# Fitting a helical minibinder to a lysozyme

The starting design is a 71-residue minibinder that lays two helices against a mostly helical face of a lysozyme from Enterobacteriaceae.

Starting design: MSKFLSEEEVRELKRIAGSYLKILAEEILEDIREAFPGISEEEYEEIKKSVYKKMDEAKDEAVEILEKERQ

Target: MPHISSRFSSACIAFIKQWQGLSLEKYRDRQGNWVIGYGHMLTPDETLTFITPDQAEAFLLDDLNSCDILLQNCLPELNDRFQRETLIALMFSIGHQRFLSLINTGDISQPEISGLRI

Co-folded model of the target and the binder:
């Protein structure tokens, strides 16, 4: 079954890599969460201590896909890919809960998405 | 509830968006050099100005999108 394998521009990927930095060993962020790769937050059932660069890339793609799903739910009428990627970059930078609070002032109870930092 | 973001919020969001858009602009300009290796210095500088002007406009647009969706 064929499908488009790349959904994100090289600029979007490069920005997130630059903004997050790379760690091949897990570390604690300021909130006490375990993080690895390009800002990937480990879930409780992820018992990784070290990853390869290829695994870091896979986590990044999964996390970008999660951001895109969240953005589609929040802004379903925004179809311009350039505008969407700018907002995805913002979401990755400030965290998805803070991003949602900027556009949904009355409801911040959105489900937490695995892999995204809060 | 206020429709407008605070000045501090706008500055933060534009700084972050600007960092992304700078990377995008640099990739576009690199692609232009690869596509047109004989481009004159004058022609390249005009394109560069146009690209960065569009990126500056895109920063404003990102804030406008967020403000439109606040309800």
């Amino acid at each position: 079954m064929p499908h488009i394998s790349s959904r994100f521009s090289s600029a979007c990927i490069a920005f997130i890599k630059q903004w997050q930095g790379l760690s091949l060993e897990k570390y604690r962020d300021r909130q006490g969460n375990w993080v690895i790769g390009y800002g990937h937050m480990l879930t409780p059932d992820e018992t990784l201590t070290f990853i390869t660069p290829d695994q870091a890339e896979a986590f990044l793609l999964d996390d970008l896909n999660s951001c895109d799903i969240l953005l589609q739910n929040c802004l379903p009428e925004l179809n311009d890919r350039f505008q969407r990627e700018t907002l995805i970059a913002l979401m990755f930078s400030i965290g998805h809960q803070r991003f949602l609070s900027l556009i949904n002032t009355g409801d911040i109870s959105q489900p937490e998405i695995s892999g995204l930092r809060i | 509830m206020s429709k407008f973001l605070s000045e501090e919020e706008v500055r933060e969001l534009k700084r972050i968006a600007g960092s992304y858009l700078k990377i995008l602009a640099e990739e576009i300009l690199e692609d232009i050099r690869e596509a047109f290796p004989g481009i004159s210095e004058e022609e390249y500088e005009e394109i560069k100005k146009s690209v960065y002007k569009k990126m500056d406009e895109a920063k404003d647009e990102a804030v406008e999108i967020l403000e439109k969706e606040r309800q």

The binder's first helix runs across the target's A11, F15, W19 and L90, with polar links to R98 and S10 at either end of that stretch. Its second helix covers the target's Q83, L87 and I103, and both helices meet target F82.

Every structure and outcome here is a prediction, and none rests on a binding measurement. Each round makes one swap in the binder and compares it with the parent, the best design so far.

## 1. Y20F

In the first helix, Y20 sits among the target's A11, C12, F15, E85, T86 and A89, and hydrogen-bonds to E85. What happens when Y20F removes its hydroxyl?

Result: The ranking is about the same, and the parent stays. F20 keeps the same neighbours without the hydrogen bond, suggesting that the ring does most of the work.

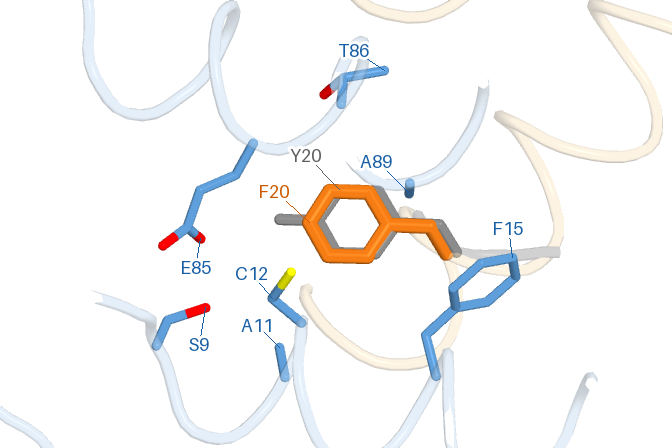
Y20F near target F15, E85 and T86, with the old side chain gray, the new one orange and target residues blue. Each close-up shows one of several predicted models, with close polar atoms joined by dashes; only those that persist from model to model count as bonds in the text.

## 2. L13A

L13, also in the first helix, rests against the target's L90 and L102. How does L13A, which leaves only a methyl group, compare?

Result: The variant ranks lower and is dropped. It has no reliably predicted placement, but alanine is probably too short to fill the space beside those two leucines.

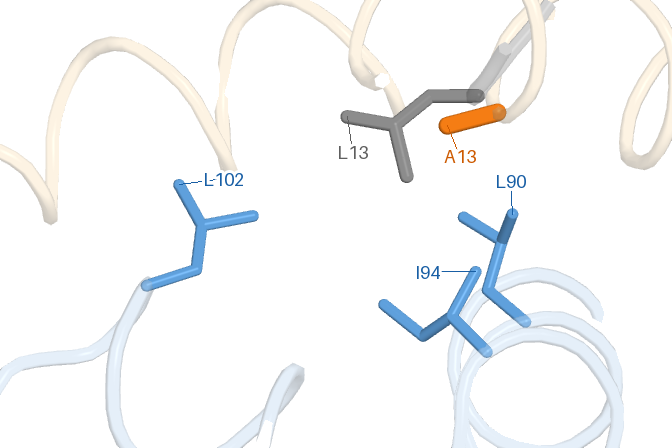
L13A beside target L90, I94 and L102.

## 3. E69K

Near the end of the second helix, E69 touches the target's L75 and I103. What follows when E69K reverses its charge?

Result: The modelled interface improves, and E69K is carried forward. K69 keeps both contacts, reaches target T105 and hydrogen-bonds to the backbone of target C74. Elsewhere, binder E9 meets target L102 and binder R70 meets target I103. Lysine can donate a hydrogen bond to a backbone carbonyl, as glutamate cannot, though this may be only part of the explanation.

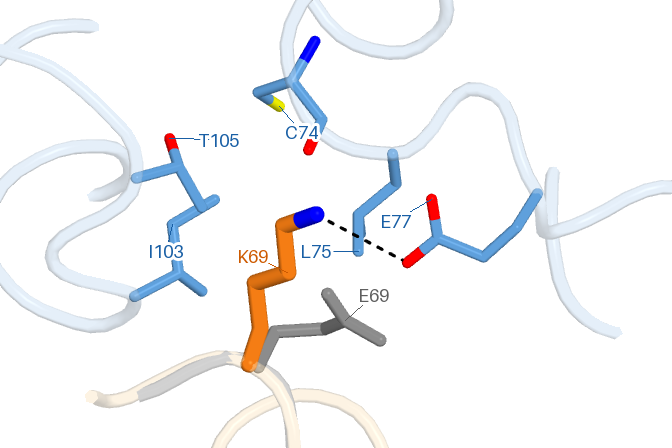
E69K with target C74, L75, I103 and T105.

## 4. I23L

I23 in the first helix contacts the target's A11, A14 and F15. Does moving its branch point with I23L matter?

Result: The two designs rank about level, so I23 remains. L23 touches only F15, and binder E9 loses target L102, while the backbone of binder A58 gains a hydrogen bond to target Q83. These changes may offset one another.

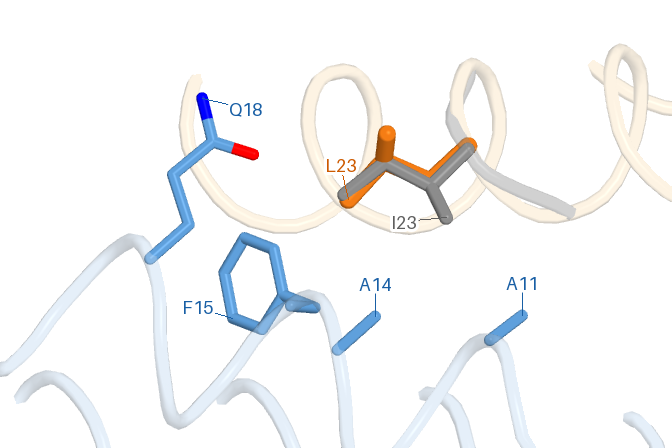
I23L facing target A11, A14 and F15.

## 5. Y20W

The parent's Y20 still bonds to target E85, with its ring between target A11, C12, F15, T86 and A89. How does the larger ring system of Y20W fare?

Result: It is inferior by the score and is set aside. No dependable binding position emerges, perhaps because a pocket that suits a single ring has too little room for tryptophan.

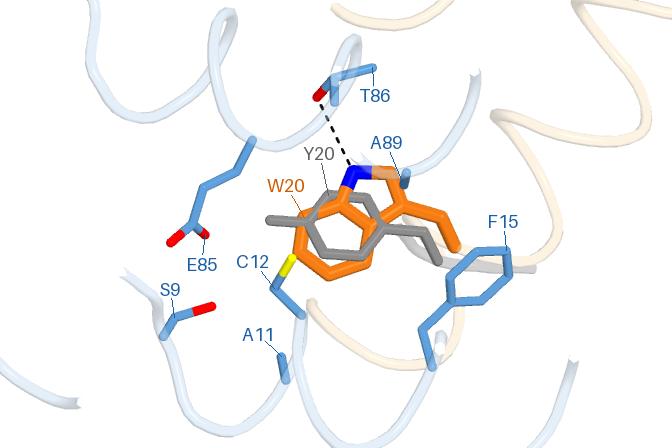
Y20W among target C12, F15, E85 and A89.

## 6. I23P

Binder I23 offers a nonpolar surface to the target's A11, A14 and F15. What does I23P, with its cyclic side chain, do here?

Result: The design ranks far lower, with no trustworthy model of the complex, and is discarded. Proline lacks the backbone hydrogen that a helix needs. Since leucine is tolerated here, a disturbed first helix is the likely cause.

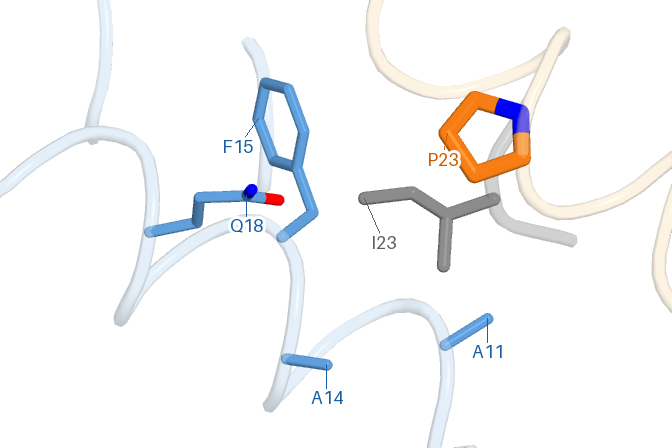
I23P opposite target A11, A14 and F15.

## 7. E27D

E27 in the first helix lies against target S10 and A11, hydrogen-bonding to S10 and to the backbone of A11. What if E27D keeps the charge on a shorter side chain?

Result: The ranking hardly moves, and the parent is retained. D27 only grazes those residues, while binder M1 gains target N104 and binder E9 loses target L102. The lost hydrogen bonds seem to be worth little, possibly because water competes for them.

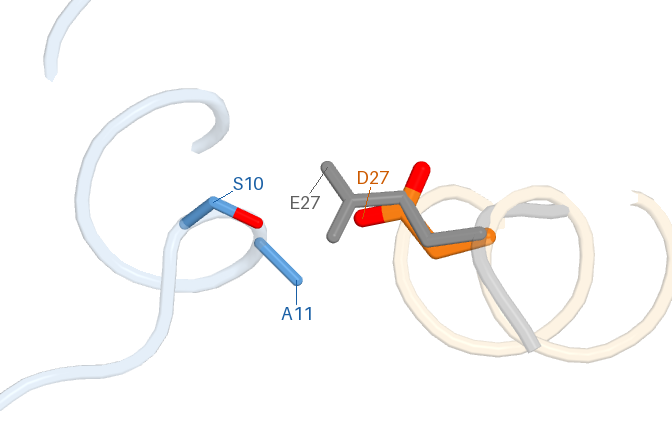
E27D next to target S10 and A11.

## 8. M55F

M55 in the second helix leans on the target's F82. How does the design respond when M55F brings an aromatic ring to that spot?

Result: The modelled interface deteriorates sharply, so M55 stays. The variant cannot be placed with confidence. Flexible methionine may mould itself around F82 where a rigid ring would crowd the target or the binder's own helices.

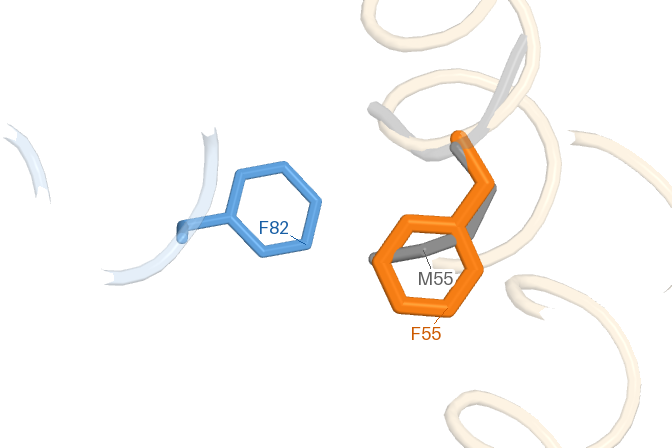
M55F alongside target F82.

## 9. Y20F

The parent now carries K69, and its Y20 contacts target A11, C12, F15, T86 and A89 while hydrogen-bonding to E85. What does Y20F do in this background?

Result: This time it ranks higher and becomes the parent. F20 again keeps the packing and gives up the bond. Binder M1 gains target N104, the backbone of binder A58 bonds to target Q83, and binder E9 loses target L102. The ring's contacts do not explain the difference from round 1, so the swap's value may depend on the rest of the binder.

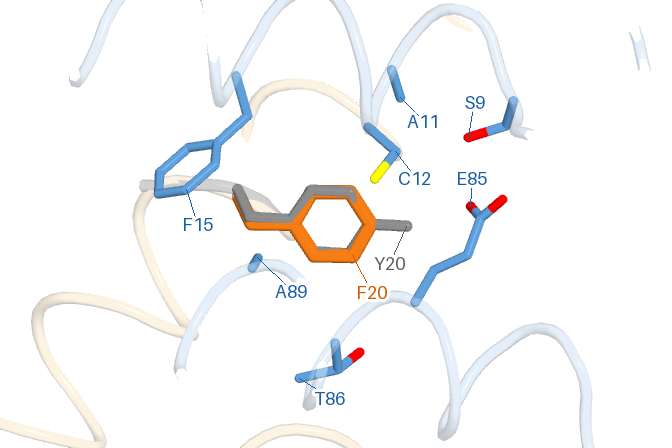
Y20F among target A11, F15, E85 and T86.

## 10. I16W

I16 in the first helix nestles against the target's W19, L90 and S93. What comes of enlarging it with I16W?

Result: The variant is far inferior by the score and is not kept. Its position on the target is uncertain. Isoleucine probably fills this space already, so tryptophan's bulk would hold the helix away.

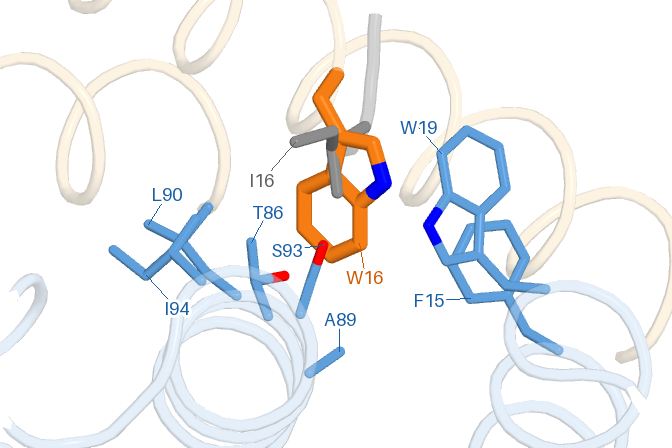
I16W with target W19, L90 and S93.

## 11. F20D

Binder F20 occupies the pocket formed by target A11, C12, F15, E85, T86 and A89. How does F20D, introducing a small acid, compare?

Result: It ranks far below the parent, which keeps F20, and yields no credible bound arrangement. Aspartate would remove the ring's packing and bury a negative charge near target E85, both likely to be costly.

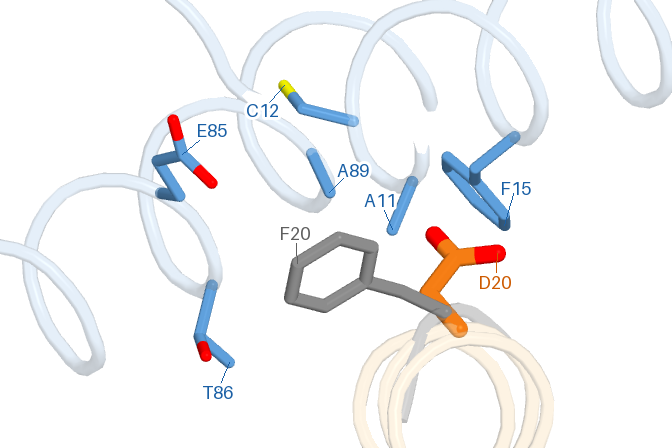
F20D laid onto the earlier design's pose, near target F15, E85 and T86.

## 12. E12V

E12 in the first helix forms a salt bridge with the target's R98. What is the effect of making it nonpolar with E12V?

Result: The modelled interface deteriorates greatly, and E12 is retained. The prediction settles on no clear placement. Valine cannot pair with arginine and also favors helices less than glutamate does, so either loss could contribute.

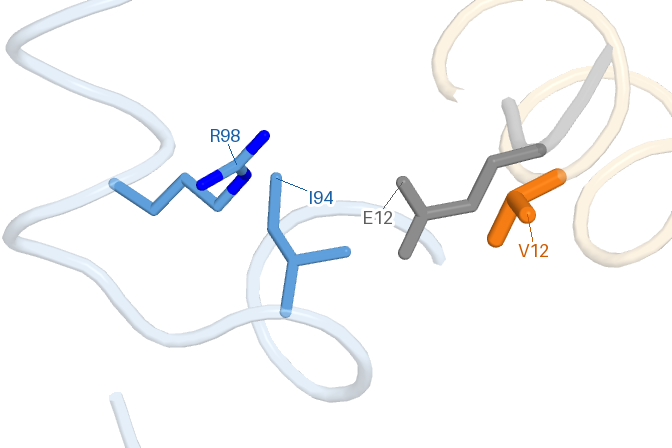
E12V near target I94 and R98.

## 13. S19A

The small, polar S19 in the first helix touches target F15. Does taking away its hydroxyl with S19A change anything?

Result: The variant is superior by the score and takes over as parent. A19 still touches F15, so no new contact accounts for the gain. Alanine plausibly steadies the helix and suits an aromatic neighbour better.

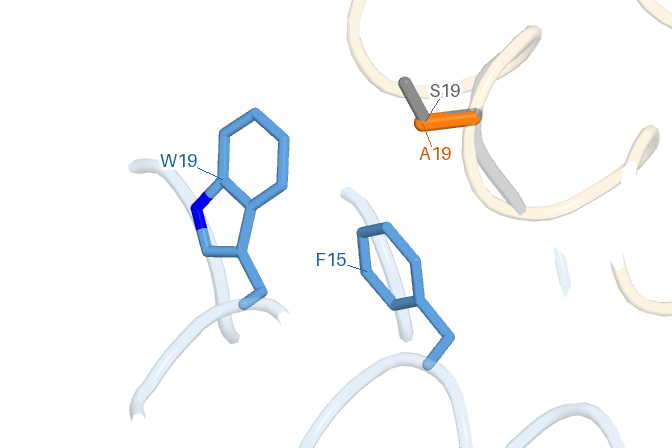
S19A beside target F15 and W19.

## 14. F20Y

With A19 next to it, binder F20 still contacts target A11, C12, F15, E85, T86 and A89. What happens when F20Y puts the hydroxyl back?

Result: The design ranks lower, and F20 stays. Y20 recovers the hydrogen bond to E85 with the same packing partners. Across the tyrosine comparisons, that bond appears at best to repay the cost of taking the hydroxyl out of water.

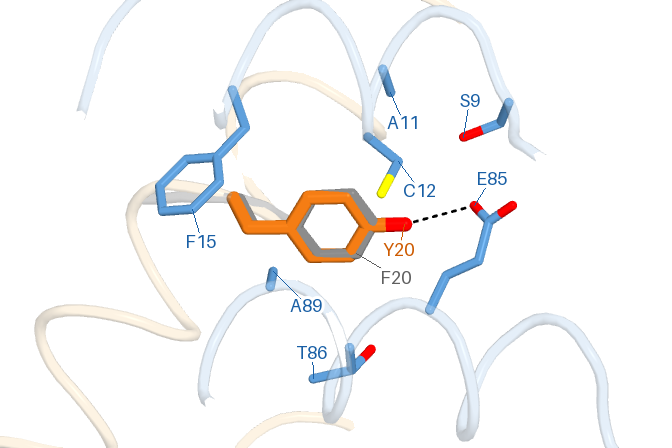
F20Y with target F15, E85 and A89.

## 15. L13I

Binder L13 meets the target's L90 and L102. How does L13I, equal in size but different in shape, perform?

Result: The modelled interface improves, and the swap is adopted. I13 keeps both partners. Binder E9 regains target L102, binder R15 reaches target W19, and binder R70 hydrogen-bonds to the backbone of target S101. Isoleucine preserves the bulk that alanine lacks, and its shape may let the binder settle more closely.

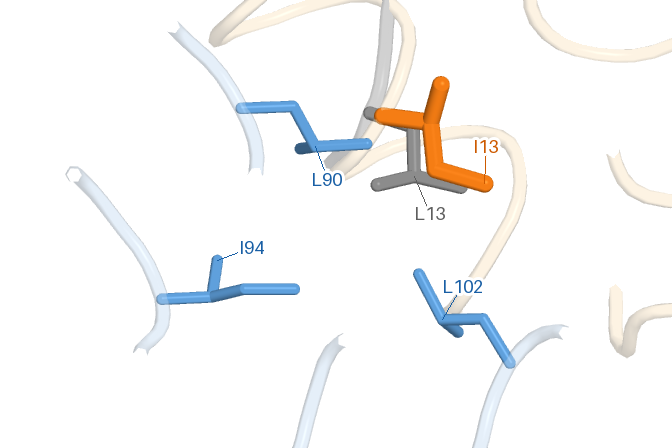
L13I against target L90, I94 and L102.

## 16. K69A

Binder K69 bonds to the backbone of target C74 and lies along target L75 and I103. What does trimming it with K69A do?

Result: The ranking is essentially unchanged, and the parent keeps K69. A69 touches only I103, and binder I65 shifts from target L75 to L78. The C74 bond thus looks dispensable, and the gain in round 3 may owe more to removing glutamate than to adding lysine.

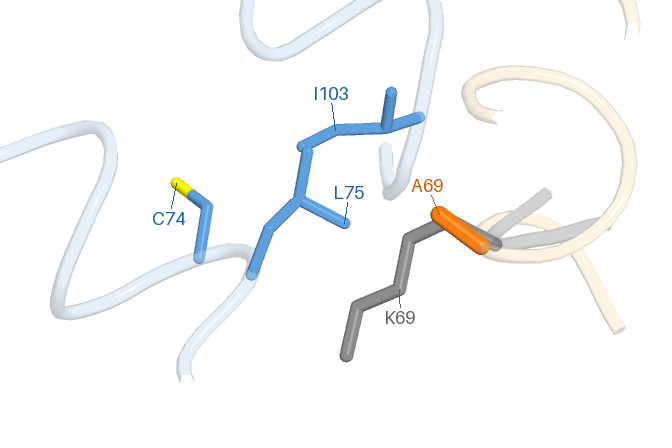
K69A near target C74, L75 and I103.

## 17. I65M

I65 in the second helix contacts the target's L75 and Q83. How does the longer, unbranched side chain of I65M fare?

Result: It ranks far lower and is rejected. M65 keeps Q83 and trades L75 for target L78 and L87. These contacts do not explain so large a drop, although methionine's flexibility may carry a cost here.

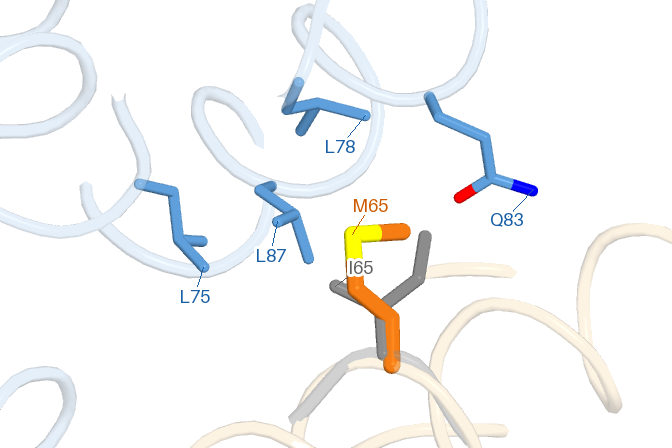
I65M among target L75, L78, Q83 and L87.

## 18. A58I

A58 in the second helix touches target F82, and its backbone hydrogen-bonds to target Q83. What follows when A58I adds nonpolar bulk?

Result: The variant ranks higher and is kept. I58 rests against both F82 and Q83 without the backbone bond, and binder I28 now reaches F82 as well. Fuller burial of that target ring is the likely benefit.

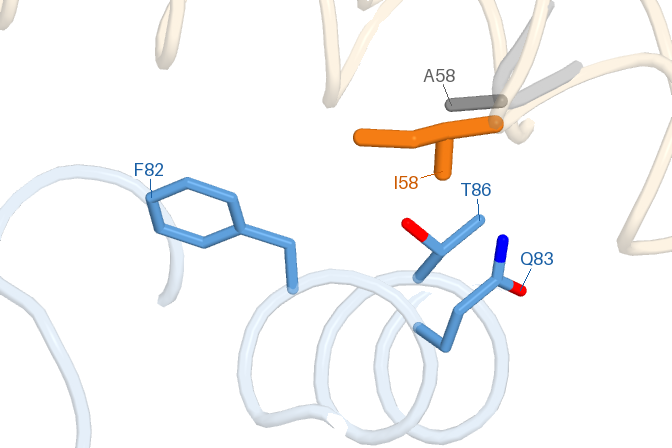
A58I beside target F82, Q83 and T86.

## The final design and what the target wants

The best design combines L13I, S19A, Y20F, A58I and E69K. It ranks far higher than the start, and its interface is predicted with confidence.

Final design: MSKFLSEEEVREIKRIAGAFLKILAEEILEDIREAFPGISEEEYEEIKKSVYKKMDEIKDEAVEILEKKRQ

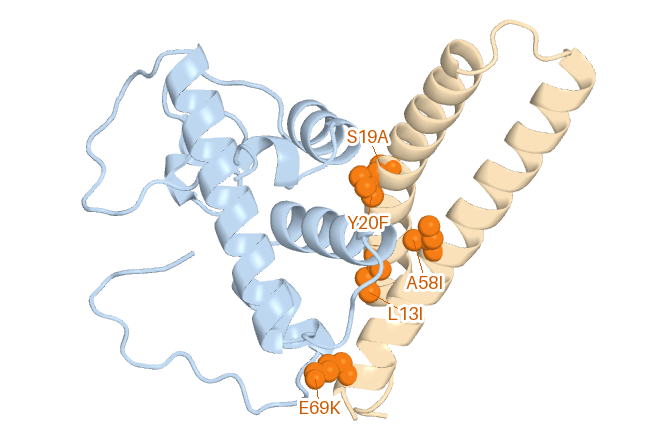
The whole final complex, with the target pale blue, the binder pale orange and side chains that differ from the start as orange spheres.

The predictions favor a closely fitted nonpolar stripe on the binder's first helix. Position 20 does best with phenylalanine in the pocket by target F15, T86 and A89. Isoleucine suits positions 13 and 16 around target L90, and alanine suits position 19 against target F15. Position 23 accepts isoleucine or leucine. Beside this stripe, glutamate is favored at position 12, where it pairs with target R98.

On the second helix, the predictions favor methionine at 55 and isoleucine at 58 around target F82, and isoleucine at 65 by target L75 and Q83. Position 69 does better with lysine than glutamate, and alanine serves about as well as lysine. The hydrogen bonds from binder positions 20, 27 and 69 appear optional.

For predicted binding, the swaps to avoid are those that put tryptophan at 16 or 20, aspartate at 20, phenylalanine at 55, methionine at 65 or proline within the first helix, along with those that shrink position 13 or remove the acid at 12.